A binder to this site on PqqD, the pyrroloquinoline quinone biosynthesis peptide chaperone of Alphaproteobacteria, faced a mixed chemical problem: helices and strands presented nonpolar side chains among charged groups of both signs. The candidate was a 123-residue nanobody. All structures and binding outcomes described here came from structure prediction, and none was measured.

Target sequence: MTPDATGDRIPVIPRGVRRHHDGVRGQEVLLGPERALMLDQTAVAILAAVDGARSLADIAGHLSATYNAPRDVIEPDVIAFLDGLADQMLITYA

Starting nanobody: EVQLLESGGGEVQPGGSLRLSCAASGFTFSTAYMSWYRQAPGKQREWVSTIAPDGSTLHAESVKGRFTISRDNAKNTLYLQMSSLRAEDTAVYYCATRLLIEEDGRLYFNSYWGQGTLVTVKP

The predicted pose of the binder on its target:
């Protein structure tokens, strides 16, 4: 693994983690074994692009194209979000 | 409690320079992605620059080569060095971050914004 391949990492939603609609709050959540993450629209969009095959760079490119926004704006946001989820065991990297 | 407090705005002539600061508290600054945004009167807020925890930086094309984002993790402070200022740079500048926060056993990925500091570049 090259030391500079931050964008090459491939996020995976691990077994035991799933999206769920919280009818009480009217909001999407990401449910893990011990905790739930309340999802805003940005978080839903990022997680929808996580398919276990896209790298972080691919996710940023996909979202840039989908929302017609500069990739260099999107990529730091994607990395910060998914790294935060990895710290909470809601995402793993392949 | 997350707090972001901008300072360093003011009035400047075209071609001038200013340095903005953002004092941060209530979170682990050294591991956070930190950003500057700006909002001119009557316009939507726009992204200016972002700095990663490892120090790598990105700048919007409109400010590239004129603005430099930096951070001092020992002081929990974010900076924006602005040079070659133009009238179109007149705006309120905001310090921002997004953080994963736990409240009542639930996680939230929240955006946090300072109150802003006004930069006025005279016509």
């Amino acid at each position: 693994m090259t030391p500079d391949a931050t964008g090459d990492r491939i996020p995976v939603i691990p077994r035991g983690v799933r999206r769920h609609h919280d009818g009480v709050r009217g909001q999407e959540v990401l449910l893990g074994p011990e905790r739930a993450l309340m999802l805003d629209q940005t978080a839903v969009a990022i997680l929808a692009a996580v398919d276990g095959a896209r790298s972080l760079a691919d996710i940023a490119g996909h979202l840039s194209a989908t929302y017609n926004a500069p990739r260099d704006v999107i990529e730091p946001d994607v990395i910060a979000f998914l790294d935060g989820l990895a710290d909470q065991m809601l995402i793993t990297y392949a | 409690e997350v707090q972001l407090l901008e300072s360093g705005g003011g009035e400047v002539q075209p071609g001038g320079s200013l340095r903005l600061s953002c004092a941060a508290s209530g979170f682990t600054f050294s591991t956070a992605y930190m950003s500057w945004y700006r909002q001119a009167p009557g316009k939507q807020r726009e992204w200016v620059s972002t700095i990663a925890p490892d120090g790598s930086t990105l700048h919007a094309e409109s400010v590239k080569g004129r603005f430099t984002i930096s951070r001092d993790n020992a002081k929990n402070t974010l900076y924006l060095q602005m040079s070659s200022l133009r009238a179109e740079d007149t705006a309120v500048y905001y310090c921002a971050t997004r953080l994963l926060i736990e409240e009542d056993g639930r996680l939230y990925f929240n955006s946090y914004w300072g109150q802003g500091t006004l930069v006025t570049v005279k016509p």

Numbering ran sequentially along each chain, without an antibody scheme. At the start, the binder's Tyr33, Trp47, Thr50 and Leu58 lay against a helical stretch of the target from Asp72 to Ala80. CDR3 reached further along that surface and onto a strand, with its Arg98 and Glu102 forming salt bridges to target Asp40 and Arg35, respectively. Each step altered the incumbent, the best binder so far.

Step 1, Leu107Ile in CDR3, was predicted to be deleterious. The leucine had rested against target Arg35, Leu37 and Gln88 while its backbone hydrogen-bonded to those of Ala36 and Met38. The variant could not be placed reliably. Isoleucine branches closer to the backbone and may have fitted this strand pairing poorly, so leucine stayed.

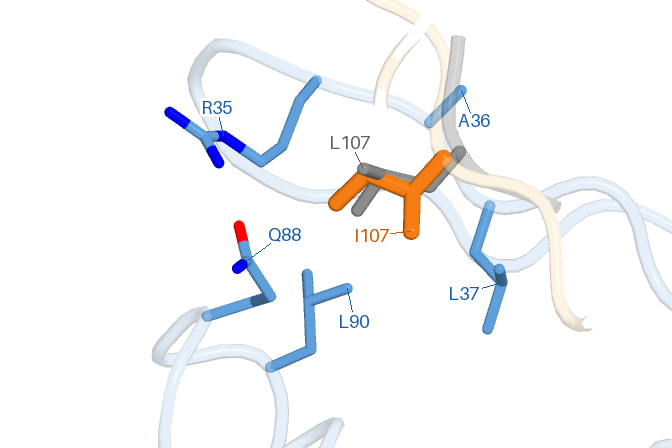
Leu107Ile, with the old side chain gray, the new one orange, and target residues including Arg35, Leu37 and Gln88 blue. The close-ups each come from a single predicted structure, whose polar contacts are dashed; the text goes by what most predictions agree on, which may be fewer bonds.

With Phe109Leu in step 2, the modelled interaction got weaker. This CDR3 ring had touched target Phe81, and the variant had no dependable pose. Reduced aromatic contact was a possible cause in this background, and the replacement was dropped.

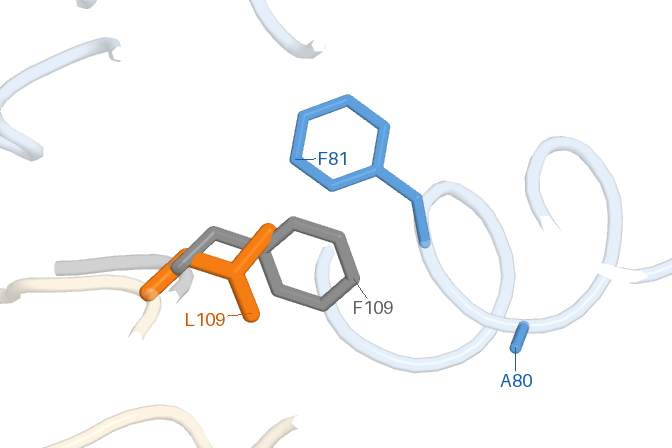
Phe109Leu beside target Ala80 and Phe81.

Step 3 combined Arg106Pro/Tyr108Phe in CDR3 and was predicted to be neutral. Both positions kept their contact with target Met38, and binder Leu100 gained one with target Leu37. Proline also removed a positive charge near target Arg25, but the pair brought no net advantage and was not kept.

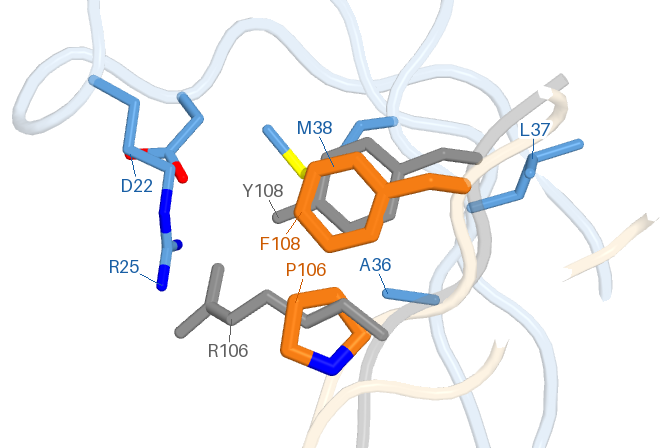
Arg106Pro/Tyr108Phe near target Arg25, Leu37 and Met38.

In step 4, Leu107Phe made the modelled interface deteriorate. No trustworthy arrangement replaced leucine's contacts with target Arg35, Leu37 and Gln88. A rigid ring perhaps suited that space less well, and the starting design remained the incumbent.

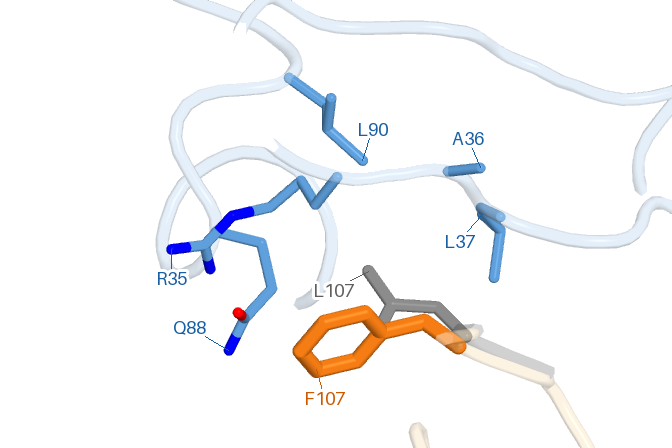
Leu107Phe among target Arg35, Leu37, Gln88 and Leu90.

Tyr33His in CDR1, step 5, left the modelled interaction about as strong as before. Histidine retained the contacts with target Ile79 and Ala80 and added a hydrogen bond to Asp83, while binder Glu102 lost its salt bridge to target Arg35. The gain and loss may have cancelled, and tyrosine was retained.

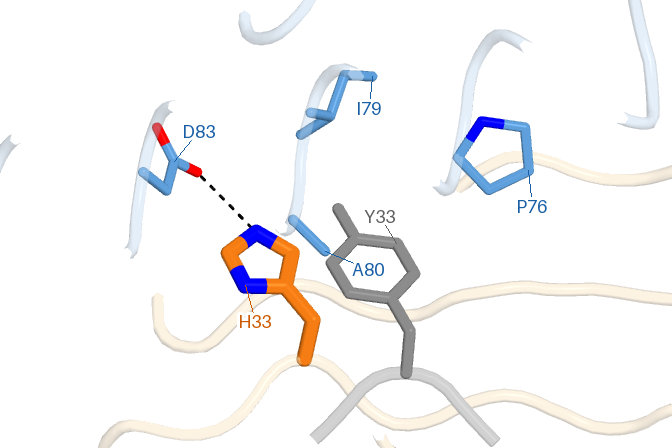
Tyr33His with target Pro76, Ile79, Ala80 and Asp83.

Step 6, Glu102Met in CDR3, was predicted to be deleterious and was discarded. Methionine lacked the carboxylate that had paired with target Arg35. That loss was a plausible explanation, although the variant's placement was too uncertain to show new contacts.

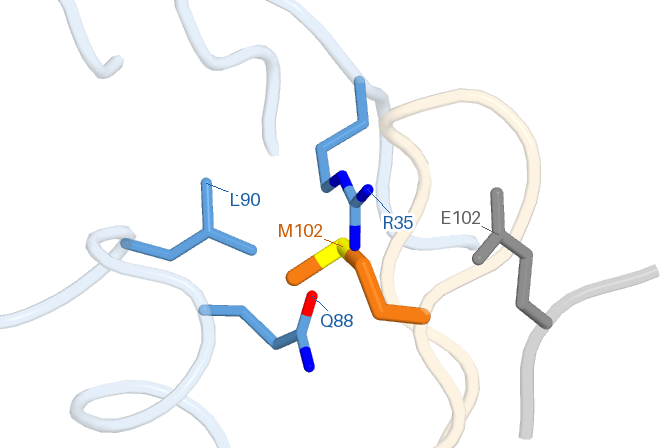
Glu102Met laid onto the earlier design's pose, near target Arg35, Gln88 and Leu90.

Step 7 introduced Arg106Trp, and the modelled interface improved. Arginine had touched target Met38 while holding its charge close to Arg25. Tryptophan spread across target Arg25, Val29, Ala36 and Met38, and binder Phe109 picked up target Ala80. Because the proline variant had also removed the charge without benefit, the broad indole surface probably mattered more than relief of repulsion alone. This variant became the incumbent.

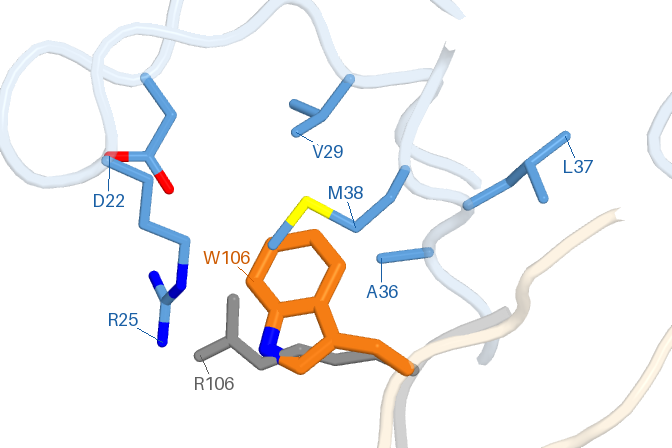
Arg106Trp beside target Arg25, Val29, Ala36 and Met38.

After Glu102Tyr in step 8, the modelled interaction got much weaker. Tyrosine could not reproduce the salt bridge to target Arg35, and no reliable pose emerged. Two uncharged replacements had now fared poorly, suggesting that the negative charge mattered. Glutamate stayed.

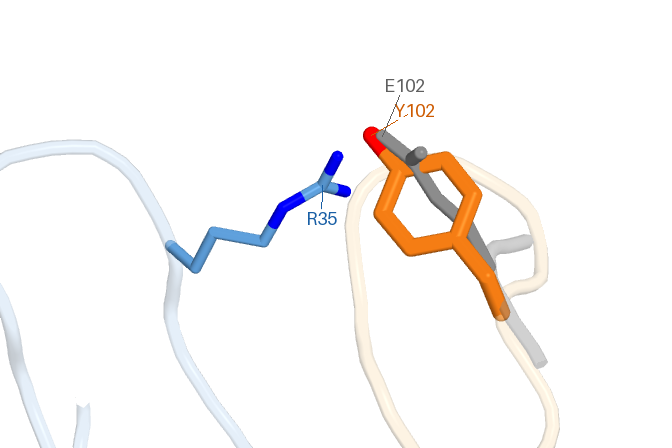
Glu102Tyr next to target Arg35.

Step 9, His59Leu/Phe109Leu, was predicted to be neutral. In CDR2, His59 had only grazed target Met1, and leucine found no lasting partner. Binder Leu109 held target Phe81 but lost Ala80, and the salt bridge from binder Arg98 to target Asp40 disappeared. The contacts did not explain why Phe109Leu was tolerated here, as both Trp106 and Leu59 were new since step 2. The incumbent stood.

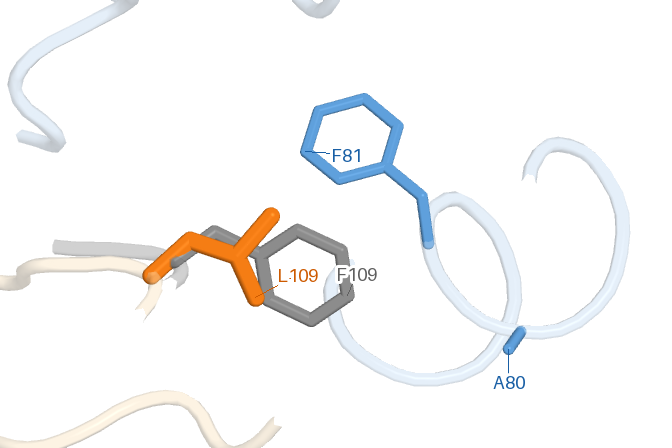
Phe109Leu with target Ala80 and Phe81.

Tyr108Lys, step 10, left the modelled interface essentially unchanged and was not adopted. Lysine lay against target Met38 as tyrosine had, presumably using its hydrocarbon stem in place of the ring.

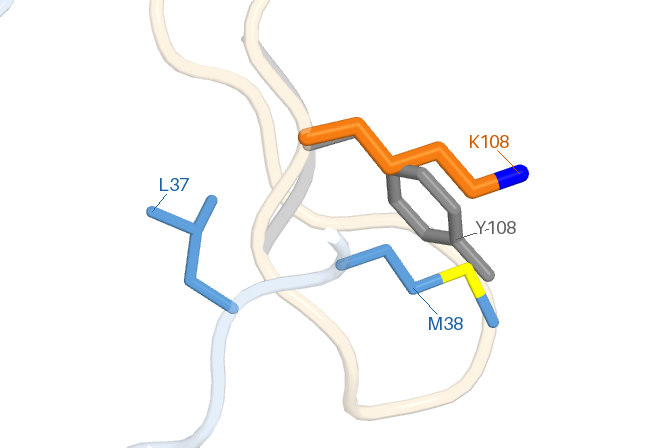
Tyr108Lys near target Leu37 and Met38.

Step 11 paired Leu100Phe/Phe109Trp in CDR3 and was predicted to be beneficial. Leu100 had covered target Gly84 and Leu85, and phenylalanine extended that reach to Leu37 and Phe81. At binder position 109, tryptophan kept target Phe81 and exchanged Ala80 for Thr42 and Ile46. The larger rings seemed to fill this mostly nonpolar region more completely, even though binder Glu61 now approached the like-charged target Asp72. Neither replacement was tested alone, and both were carried forward.

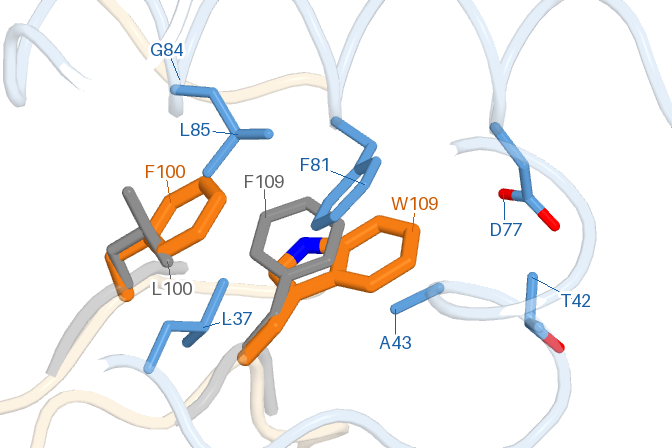
Leu100Phe/Phe109Trp among target Leu37, Thr42, Phe81, Gly84 and Leu85.

With Thr50Gly/Ala52Leu in CDR2, step 12, the modelled interaction got stronger. Glycine gave up threonine's contact with target Pro76, while leucine reached Pro76 and Ile79 from a position that had had no steady partner. Binder Tyr33 shifted onto target Pro76, losing Ile79 and a hydrogen bond it had by then formed with Asp83, and binder Leu58 regained target Asp72. Removing one side chain may have made room for the other, but their effects were not separated. The pair entered the incumbent.

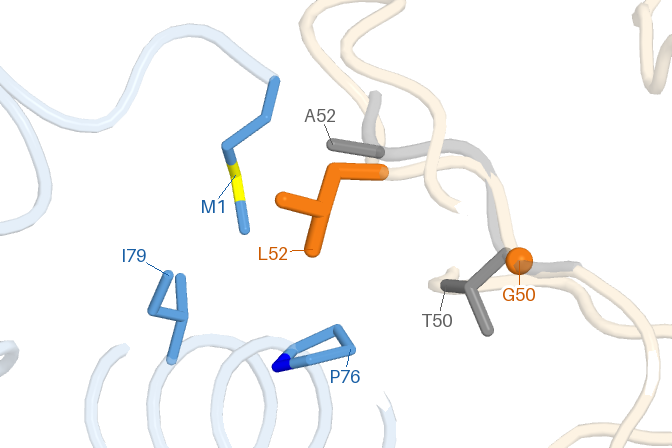
Thr50Gly/Ala52Leu with target Met1, Pro76 and Ile79.

Step 13, Leu107Asp, was predicted to be strongly deleterious. Leucine had sat against target Leu37 and Gln88 beside the backbone pairing, whereas the variant had no well-defined placement. A carboxylate would probably have been costly to strip of water there, and it was rejected.

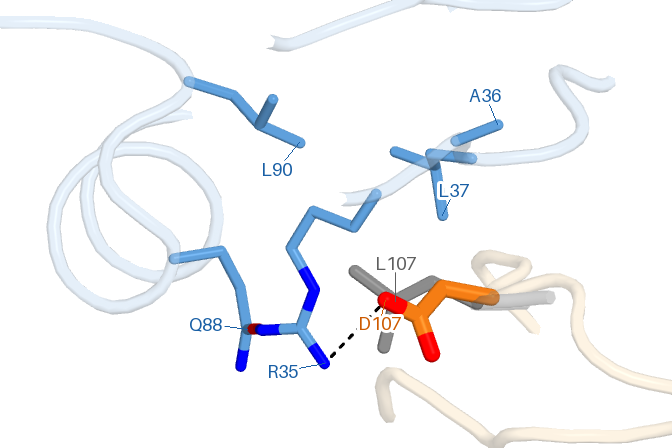
Leu107Asp near target Ala36, Leu37 and Gln88.

Step 14 tried Phe100His/Trp109Asn, and the modelled interface deteriorated sharply. The two rings had together covered target Leu37, Thr42, Ala43, Ile46, Phe81, Gly84 and Leu85. Their smaller, more polar successors gave no convincing pose, consistent with lost nonpolar packing, though neither could be blamed individually. Both rings were kept.

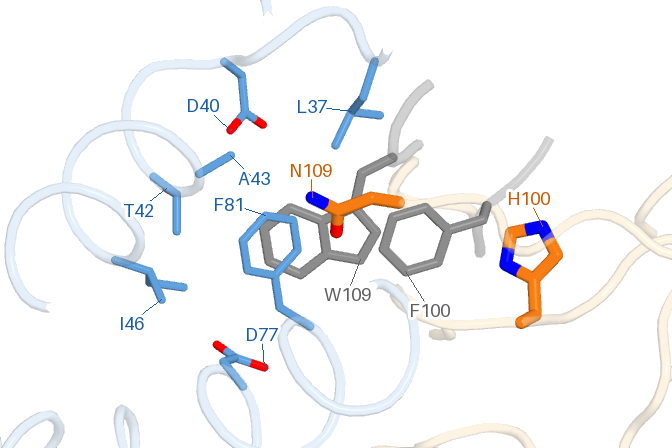
Phe100His/Trp109Asn laid onto the earlier design's pose, with target Leu37, Thr42, Ile46 and Phe81.

Leu107Phe returned in step 15 on the newer incumbent, and the modelled interaction got much weaker. This time the ring contacted target Arg35, Leu37 and Gln88, and the backbone hydrogen bonds to Ala36 and Met38 survived. However, binder Glu102 lost its salt bridge to target Arg35, so the ring may have disturbed that arginine. Leucine again stayed.

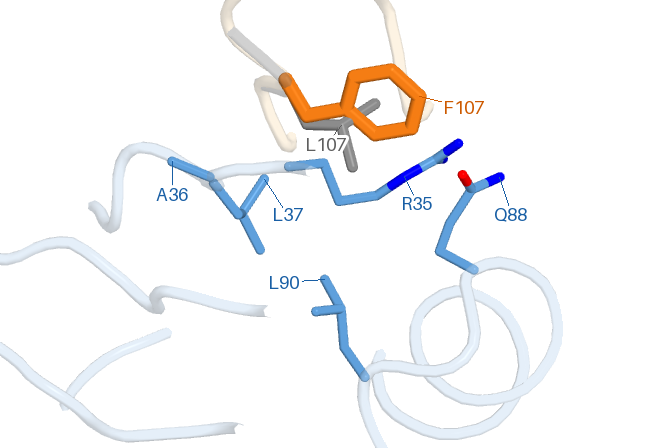
Leu107Phe beside target Arg35, Ala36, Leu37 and Gln88.

Step 16, Tyr108His, was predicted to be neutral, leaving the incumbent in place. Histidine touched target Met38 just as tyrosine, phenylalanine and lysine had, suggesting that this contact demanded little specific chemistry.

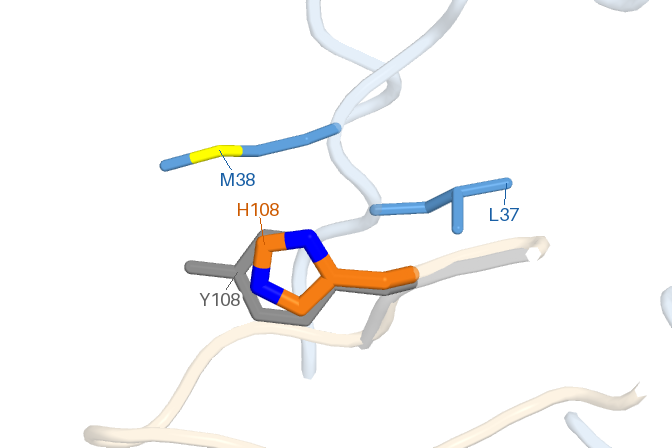
Tyr108His with target Leu37 and Met38.

The best design overall carried Thr50Gly/Ala52Leu/Leu100Phe/Arg106Trp/Phe109Trp. Its modelled interaction was much stronger than that of the start, and its interface was predicted with confidence.

Final nanobody: EVQLLESGGGEVQPGGSLRLSCAASGFTFSTAYMSWYRQAPGKQREWVSGILPDGSTLHAESVKGRFTISRDNAKNTLYLQMSSLRAEDTAVYYCATRLFIEEDGWLYWNSYWGQGTLVTVKP

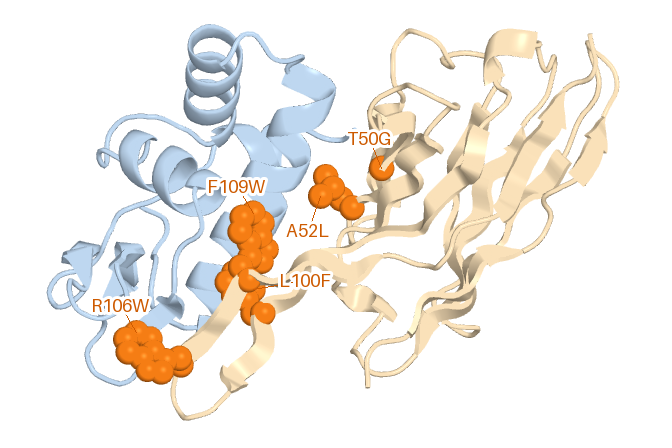
The whole final complex, with the target pale blue, the binder pale orange and side chains differing from the start as orange spheres.

Taken together, the predictions favored a CDR3 that paired its backbone with the target strand at Ala36 and Met38 and surrounded that pairing with large nonpolar side chains. On the binder, this meant leucine at 107, tryptophan at 106 over target Arg25 and Val29, and Phe100 together with Trp109 around target Phe81. Binder Glu102 supplied the preferred partner for target Arg35. Salt bridges from binder Arg98 to target Asp40 and from binder Lys64 to target Asp72 also appeared, but those positions were never varied.

Along the target helix, the predictions favored binder Leu52 with Gly50, flanked by Tyr33 and the untested Trp47 and Leu58. Binder position 108 accepted varied side chains, and position 33 accepted histidine. The changes to avoid were a different shape or a negative charge at 107, loss of the acid at 102, and smaller polar residues at 100 and 109 together.